Researcher: The site on this Actinomycetota peptide deformylase combines a strand edge, a polar loop and greasy patches amid charged side chains. A binder must cover the grease without leaving polar groups stranded.

The target is: MYEIRTLGDPVLRERCREVTQFDRKLRRLTESMIEVMDAAEGVGLAASQIGILKRLFVWRHPTSNKSSVFVNPVIVESSQEQQSGAEGCLSVPGFSVEVPRAARVVVEACDLEGRPLRFEAIDLLARIMQHEIDHLDGTLIVDRTSAEERRRVLREHRAAREAEEHMAR

The starting minibinder is: MKKEELKEVFKEIKEALENNEDFEIEQKELEDGKYMIAINNPSFKYNGKKYGYLWIEIQEKDGIPHIKAESLSKKSAEKIKKRHGL

Predicted structure:
């Protein structure tokens, strides 16, 4: 099982590359990503969060409990209207920060067979799409929140890592 | 998206909810070849708000599924359902 990469790992800052092969390996990767997301009780997971630099993410809406995969996603429309709300991230564990997002986005993506789809997402779902697509471009929630919140998260994360290293010795 | 493919999407959602006794799920063909799936899970909350209703509309345009998905309050969902005769 893959491990979730956390803040400080250079892989989270890399730009993911387009998927060009829609094969059994892609399906197995997707299944693994869903397992990792579910074990961590997340609602979304981008491939870079497990160290795989491919442009795909998995997500799950708690209402439907259905997992989905978007391959090669691109935001093609974003509303002028914004929303603000708290976001956590499996790669920034233990932190929740306020993040402004477009209230509505339209995403073009492919399914696991490479078939195109167009997904219009509003409010919560729009937040999820923007969050996960940010990961594919090496962007984290600390880059989207206030400078004050960014400094707090980075300081507290460093302190937590140092405490963990001390205990492992 | 063909009717058979839409039925498969509905079946997948139902299977994903199979151990969840509090949900309701509906489907209906709408006007202009649109298909809708509405899911109610009254236990779901996010940021202190109840978002227990998920409204999904699917329409095929030039061979591409266009999916619109919106998390709604119960009141908003009831208004939309009345507009569609549900």
């Amino acid at each position: 099982m893959y491990e979730i990469r956390t803040l400080g790992d250079p892989v989270l800052r890399e730009r993911c590359r387009e998927v060009t092969q829609f094969d059994r390996k892609l399906r197995r990767l997707t299944e693994s990503m869903i397992e990792v997301m579910d074990a961590a009780e997340g609602v979304g997971l981008a491939a870079s969060q497990i160290g795989i630099l491919k442009r795909l993410f998995v997500w799950r809406h708690p209402t439907s409990n259905k997992s989905s995969v978007f391959v090669n996603p691109v935001i093609v429309e974003s509303s002028q209207e914004q929303q603000s709300g708290a976001e956590g991230c499996l790669s920034v564990p233990g932190f929740s920060v306020e993040v402004p997002r477009a209230a509505r986005v339209v995403v073009e993506a492919c399914d696991l067979e490479g078939r195109p789809l167009r997904f219009e997402a509003i409010d919560l779902l729009a937040r999820i799409m923007q969050h996960e697509i940010d990961h594919l471009d090496g962007t984290l929630i600390v880059d989207r929140t206030s400078a004050e919140e960014r400094r707090r998260v980075l300081r507290e994360h460093r302190a937590a890592r140092e405490a963990e290293e001390h205990m492992a010795r | 998206m063909k009717k058979e493919e839409l039925k498969e999407v509905f079946k997948e959602i139902k299977e994903a909810l199979e151990n969840n006794e509090d949900f309701e799920i509906e489907q209906k063909e709408l006007e202009d070849g649109k298909y809708m799936i509405a899911i109610n899970n009254p236990s779901f909350k996010y940021n202190g708000k109840k978002y227990g209703y998920l409204w999904i509309e699917i329409q095929e345009k030039d061979g591409i599924p266009h999916i619109k998905a919106e998390s709604l309050s119960k009141k908003s969902a009831e208004k939309i359902k009345k507009r569609h005769g549900l």

Modeller: Every structure and outcome here is a computed prediction, not a measurement. Each mutant is compared with the working design, the best so far.

Researcher: In the binder's first helix, Glu5 grazes target Arg115 and Leu17 rests on target Ser64 and Asn65. Can E5D with L17H be regarded as beneficial?

Modeller: No, it is predicted to be detrimental. Asp5 has no stable contact, His17 only brushes Asn65, and binder Ala16 loses its backbone hydrogen bond there. The helix probably sits less snugly, though either substitution could be responsible.

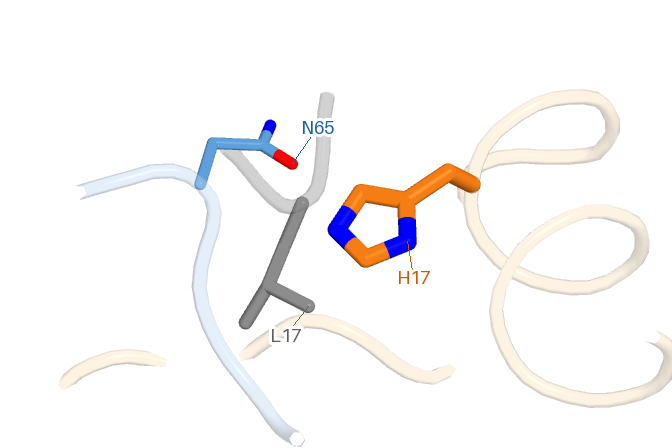
L17H by target Asn65, the old binder overlaid on the new pose, with the old side chain gray, the new orange and the target blue. These views use one predicted model apiece and draw its polar contacts as dashes; the description keeps to bonds found in a majority of the models.

Researcher: Binder Ile13, in that helix, touches target Ser64 and Lys66; Ile64, in the fourth strand, touches target Pro116 and Leu117. True or false: I13V with I64T weakens binding.

Modeller: True, it becomes much weaker in the prediction. Thr64 keeps its partners, but Val13 loses hold and the binder shifts. Trimming hydrophobic bulk at both places may loosen the fit.

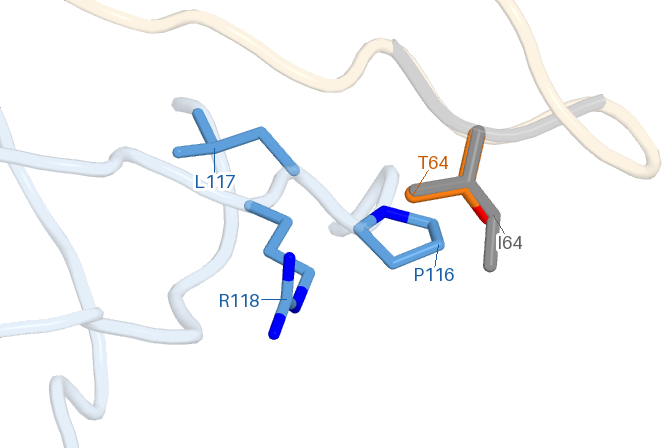
I64T beside target Pro116, Leu117 and Arg118.

Researcher: Binder Ala16 meets target Asn65, Ile64 meets Pro116 and Leu117, and His66 lies against Arg118. How do A16N, I64F and H66D together affect the bound state?

Modeller: It is predicted to be greatly destabilised. No reliable placement emerges, so contacts cannot identify a culprit.

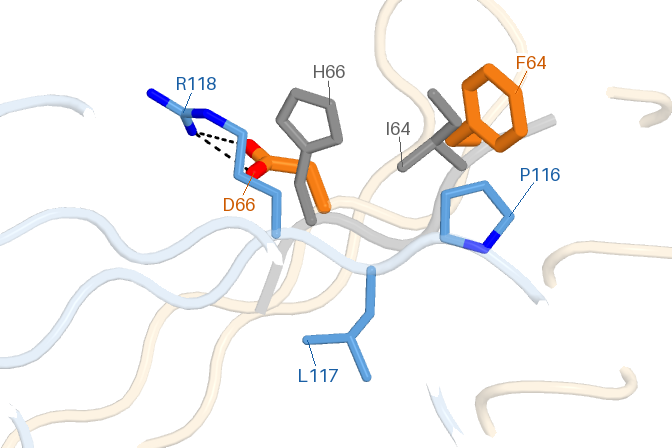
I64F and H66D with target Pro116, Leu117 and Arg118.

Researcher: Glu70, on the binder's fourth strand, leans on target Ile122. Does E70F reduce affinity?

Modeller: Yes, predicted affinity drops sharply. A ring might seem suited to isoleucine, but this mutant has no trustworthy pose to explain the loss.

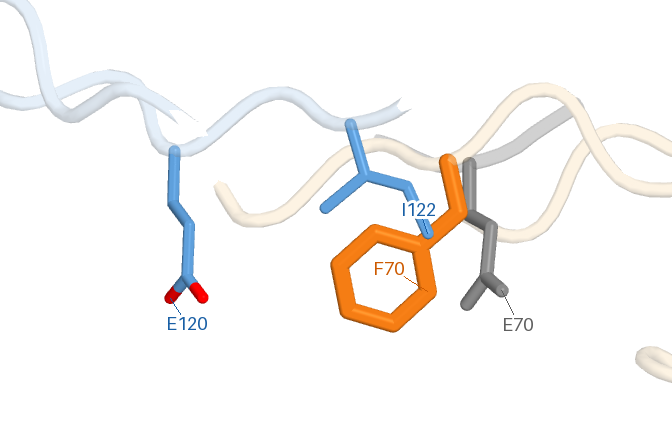
E70F near target Glu120 and Ile122.

Researcher: Binder loop residues Asn47 and Tyr51 respectively skim target Ala86 and hydrogen-bond through the backbone to Thr63. Binder Pro65 touches target Leu117 and pairs backbones with Arg118. Would N47Q, Y51K and P65A bind weaker or stronger?

Modeller: Stronger, the prediction suggests, and this becomes the working design. Gln47 hydrogen-bonds to the backbone of target Ser84, and Lys51 forms a salt bridge with target Asp123. Ala65 keeps the pairing and, unlike proline, offers a backbone NH. Any of these could help.

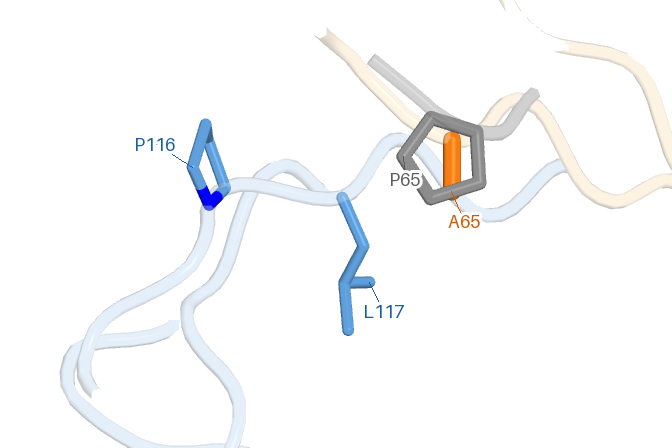
P65A beside target Pro116 and Leu117.

Researcher: On the fourth strand, binder Ile64 covers target Pro116 and Leu117, and Ser71 hydrogen-bonds to target His61. What follows from I64F with S71D?

Modeller: Improvement, as modelled, and both are kept. Phe64 also reaches target Glu108 and Arg118, while Asp71 retains the hydrogen bond and presses against His61. Broader coverage plausibly helps, though the credit cannot be divided.

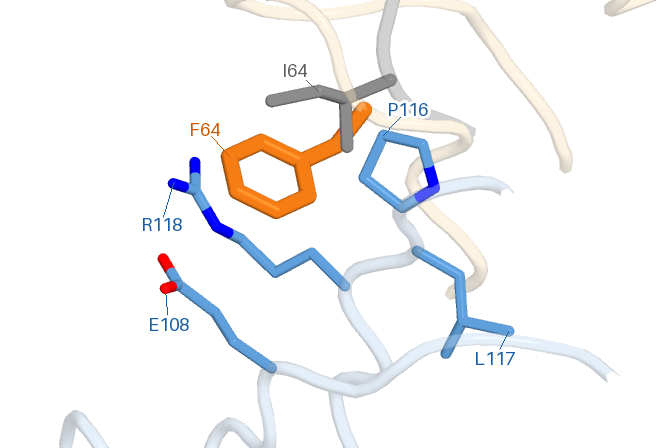
I64F among target Glu108, Pro116, Leu117 and Arg118.

Researcher: Binder loop residue Asn20 hydrogen-bonds to the backbone of target Thr63. Is N20E beneficial?

Modeller: No, it is predicted to be inconsequential, so Asn20 stays. Glu20 bonds instead to target Ser64, Asn65 and Lys66, perhaps exchanging one polar arrangement for an equivalent one.

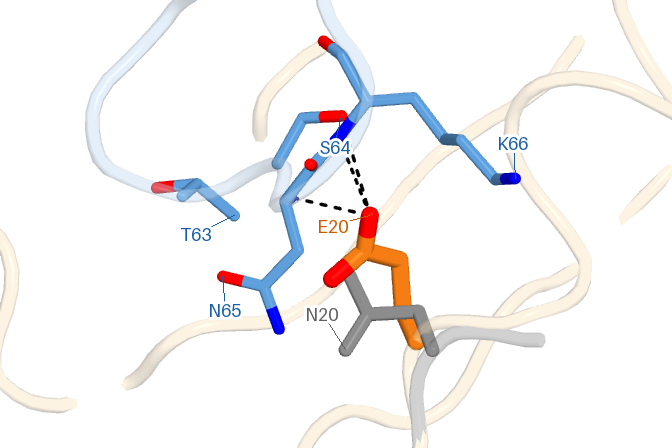
N20E beside target Thr63, Ser64, Asn65 and Lys66.

Researcher: Binder Glu12 bridges to target Arg115, close to the like-charged Glu113. Binder Phe44 covers target His61, Pro62 and Leu124, and Ile67 rests on Phe119. True or false: E12Y, F44Q and I67M together weaken binding.

Modeller: True, predicted binding is far weaker. Met67 preserves the strand contacts, but Tyr12 abandons the salt bridge for target Lys66, and Gln44 scarcely reaches the ring's former partners. Losing the bridge or the aromatic cover could explain it.

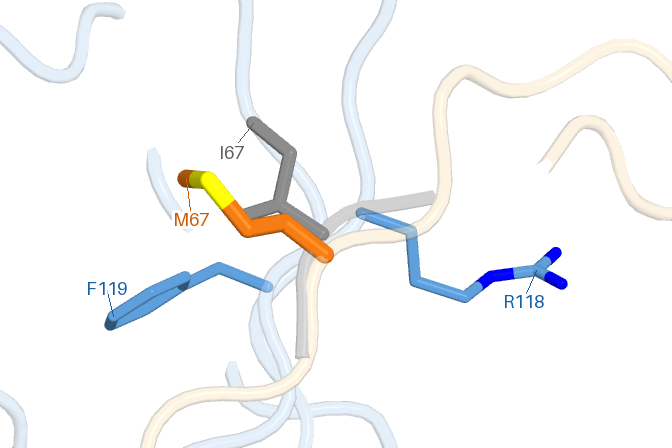
I67M with target Arg118 and Phe119.

Researcher: Binder loop residue Asn41 touches and hydrogen-bonds to target Thr63. How does N41M affect the bound state?

Modeller: It is essentially unaltered in the prediction, and Asn41 stays. Methionine lies against target His61 and Thr63, so packing may compensate for the lost hydrogen bond.

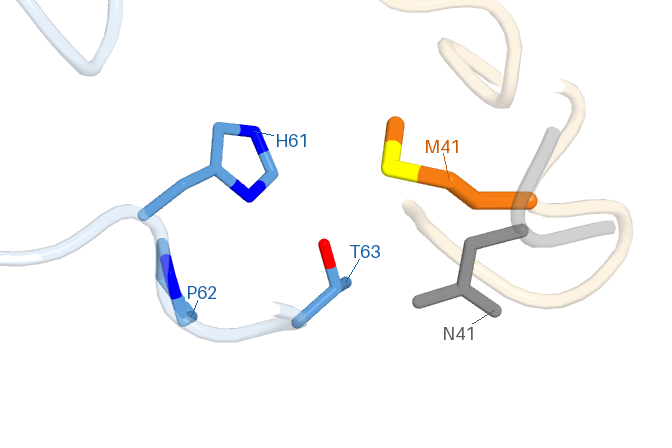
N41M near target His61, Pro62 and Thr63.

Researcher: Besides Asn41 at target Thr63, the binder has Asp62 in a loop, salt-bridged to target Arg118. Does N41F with D62E reduce affinity?

Modeller: Yes, predicted affinity falls steeply, with no dependable pose. A rigid ring may crowd where methionine fitted, or the longer acid may sit badly; the cause is unresolved.

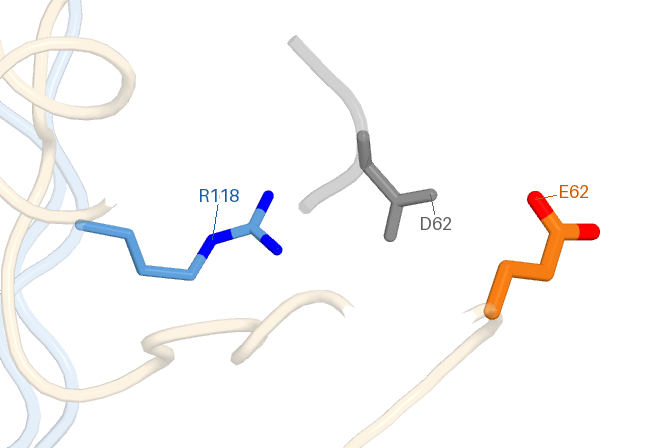
D62E by target Arg118, with the mutant overlaid on the earlier pose.

Researcher: Ile39, on the binder's second strand, touches target Thr63, and Glu70 touches target Ile122. Would I39K with E70D bind weaker or stronger?

Modeller: Much weaker, by prediction, and without a credible placement. Lysine puts charge at a packing position and aspartate offers isoleucine less carbon, but these explanations are conjecture.

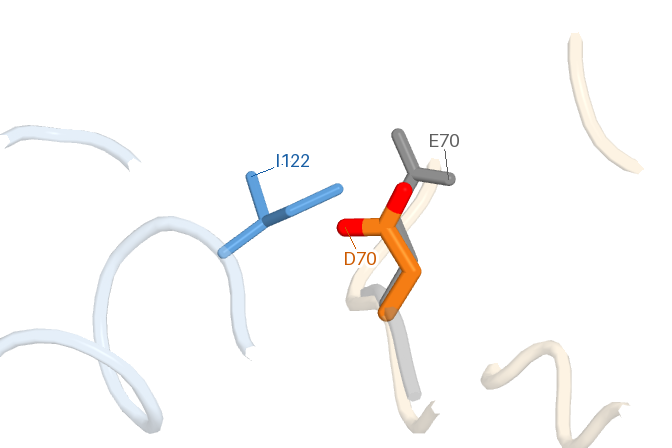
E70D by target Ile122, with the mutant overlaid on the earlier pose.

Researcher: Binder His66 lies against target Arg118 and hydrogen-bonds to Glu120. What follows from H66D alone?

Modeller: Improvement is predicted, and it joins the working design. Asp66 only grazes Arg118 here, while binder Met1 and Val9 gain contacts with target Pro116 and Arg115. Attraction to the arginine may contribute. The earlier loss with this substitution presumably depended on its companions or background.

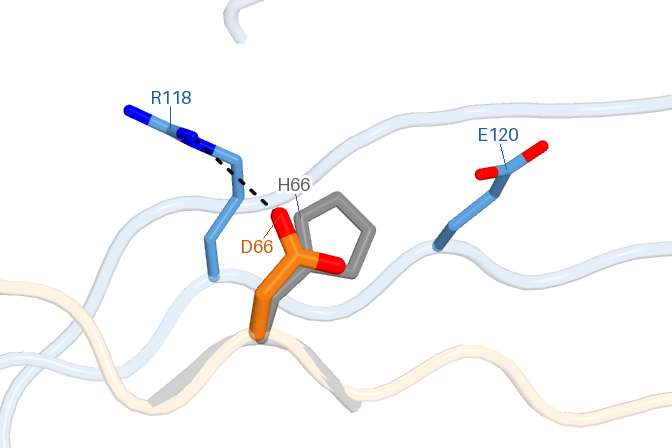
H66D with target Arg118 and Glu120.

Researcher: Binder Glu70 still leans on target Ile122. Is E70F beneficial in the present working design?

Modeller: Yes, it is now predicted to be beneficial, and is kept. Phe70 spans target Glu120 and Ile122, covering hydrophobic surface and removing an acid near another acid. Since it fares badly in the starting design, it may need the intervening substitutions to hold the binder in place.

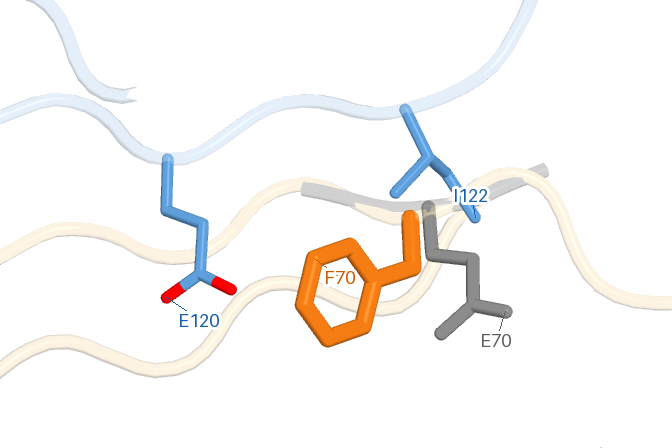
E70F against target Glu120 and Ile122.

Researcher: Binder Ala69 faces target Phe119 and pairs backbones with Glu120. True or false: A69I weakens binding.

Modeller: True, it is predicted to become far weaker. Ile69 keeps both contacts and reaches target Leu125, but binder Leu17 and Ile39 lose the target loop. The extra bulk probably wedges the surfaces apart.

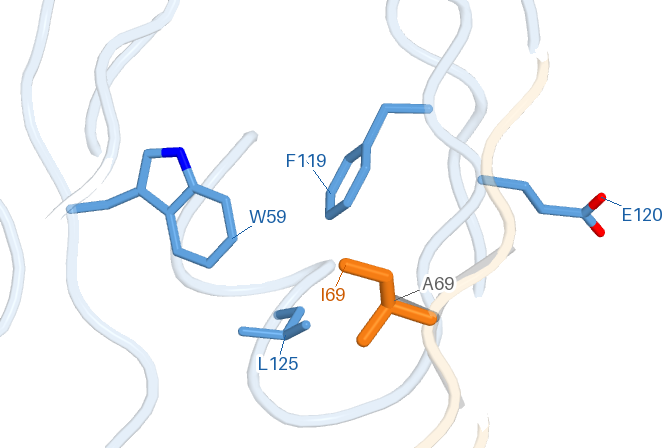
A69I among target Trp59, Phe119, Glu120 and Leu125.

Researcher: Binder loop residue Tyr46 hydrogen-bonds to target Gln83 and Arg127 and covers Asp123 and Leu124. Binder Asp66 now bridges to target Arg118, and Ala69 faces Phe119. How do Y46H, D66Q and A69Y affect the bound state?

Modeller: It is strongly destabilised in the model, and the binder moves. His46 has no lasting contact, and Gln66 reduces the salt bridge to a hydrogen bond. Tyr69 touches target His61 and Phe119 but loses the backbone pairing. That fits crowding at this position, though all three may contribute.

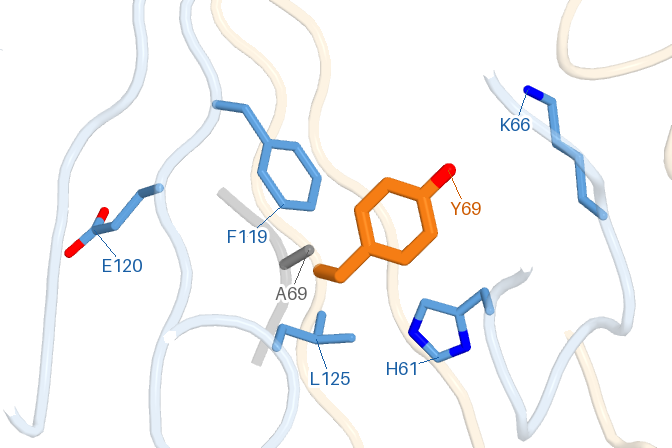
A69Y among target His61, Lys66, Phe119, Glu120 and Leu125.

Researcher: Binder Asn20 bonds to the backbone of target Thr63 and touches Asn65; Ile58, in the third strand, has no persistent target contact. Does N20E with I58M reduce affinity?

Modeller: Yes, predicted affinity decreases greatly. With no convincing pose, the contacts cannot say why.

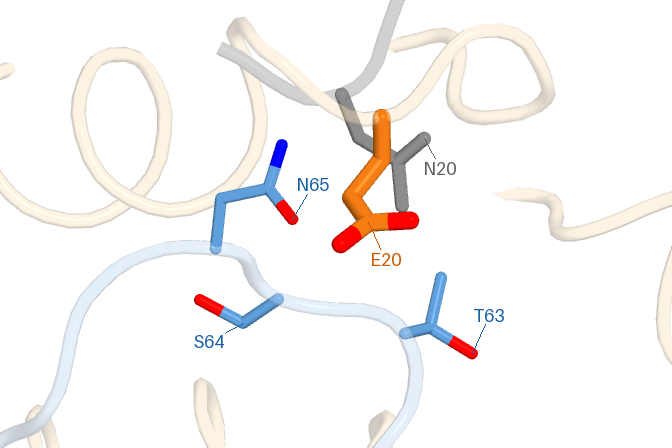
N20E by target Thr63, Ser64 and Asn65, with the mutant overlaid on the earlier pose.

Researcher: Would N20E alone, replacing those same Asn20 contacts, bind weaker or stronger?

Modeller: Much weaker, the model suggests, so it could account for the previous loss. Glu20 finds no steady partner, and binder Ala16 and Leu17 lose target Ser64. Glutamate cannot donate a hydrogen bond as asparagine can, and the alternative contacts it made earlier seem unavailable in this background.

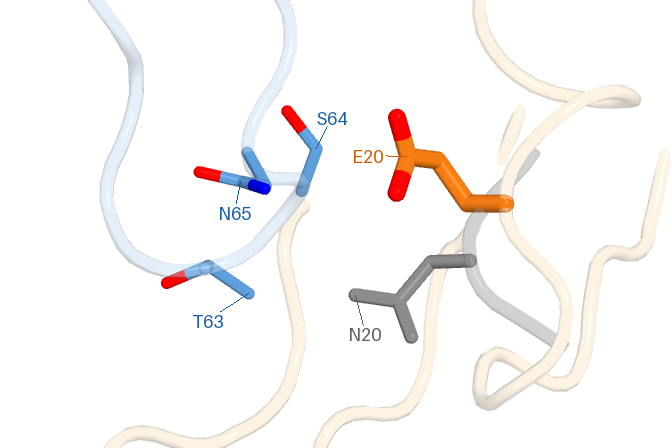
N20E near target Thr63, Ser64 and Asn65.

Researcher: Binder Ala16 bonds through its backbone to target Ser64 and touches Lys66, while loop residue Ser73 has no regular partner. What follows from A16N with S73E?

Modeller: Nothing, to judge by the prediction, so neither is kept. Asn16 adds hydrogen bonds to target Asn65, Lys66 and Ser68, and Glu73 stays unengaged. The new bonds may merely replace bonds to water.

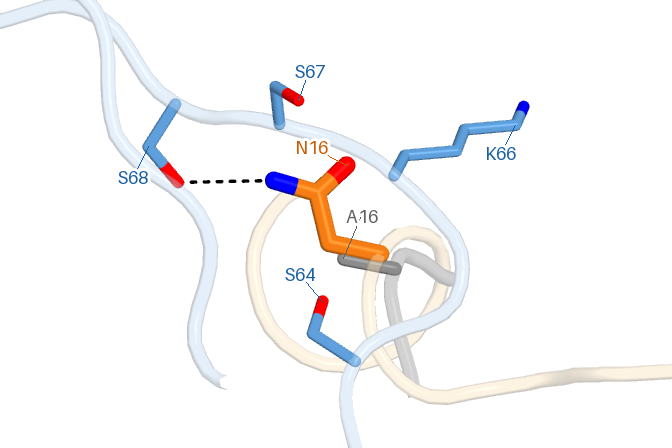
A16N beside target Ser64, Lys66, Ser67 and Ser68.

Researcher: Which design is best overall?

Modeller: The one carrying N47Q, Y51K, I64F, P65A, H66D, E70F and S71D, predicted to bind far better than the start, with a confidently modelled interface.

Its sequence is: MKKEELKEVFKEIKEALENNEDFEIEQKELEDGKYMIAINNPSFKYQGKKKGYLWIEIQEKDGFADIKAFDLSKKSAEKIKKRHGL

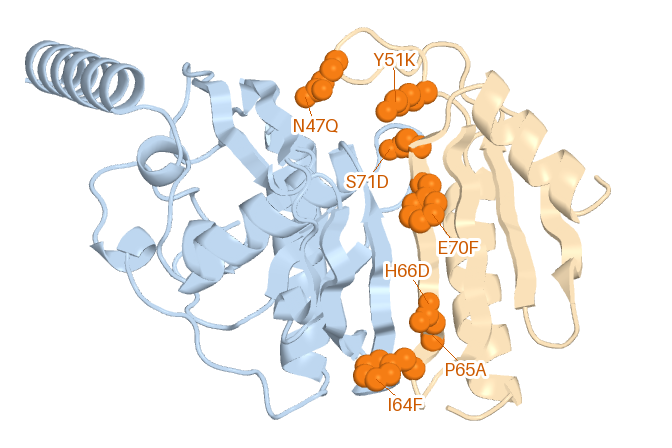
The final complex, with the target pale blue, the binder pale orange and the substituted side chains as orange spheres.

Researcher: What does this target want from a binder?

Modeller: The predictions favor a binder strand, through Ala65, Ile67 and Ala69, paired with the target's edge from Pro116 to Glu120. Binder position 69 does best small, while aromatic rings at 64 and 70 cover target Pro116, Leu117 and Ile122. Binder Phe44 and Tyr46 cover target Leu124, though neither is tested alone.

Around these, the favored design matches charges: binder Asp62 and Asp66 with target Arg118, Glu12 with Arg115, and Lys51 with Asp123. Binder Asp71 bonds to target His61, and Leu17, Asn20 and Ile39 hold the loop at target Thr63 and Ser64.

The predictions argue against bulk at binder position 69, glutamate at 20 in this design and, less certainly, smaller or more polar residues at the hydrophobic contacts. Extra hydrogen bonds need not help, and a substitution's predicted value can change with its background.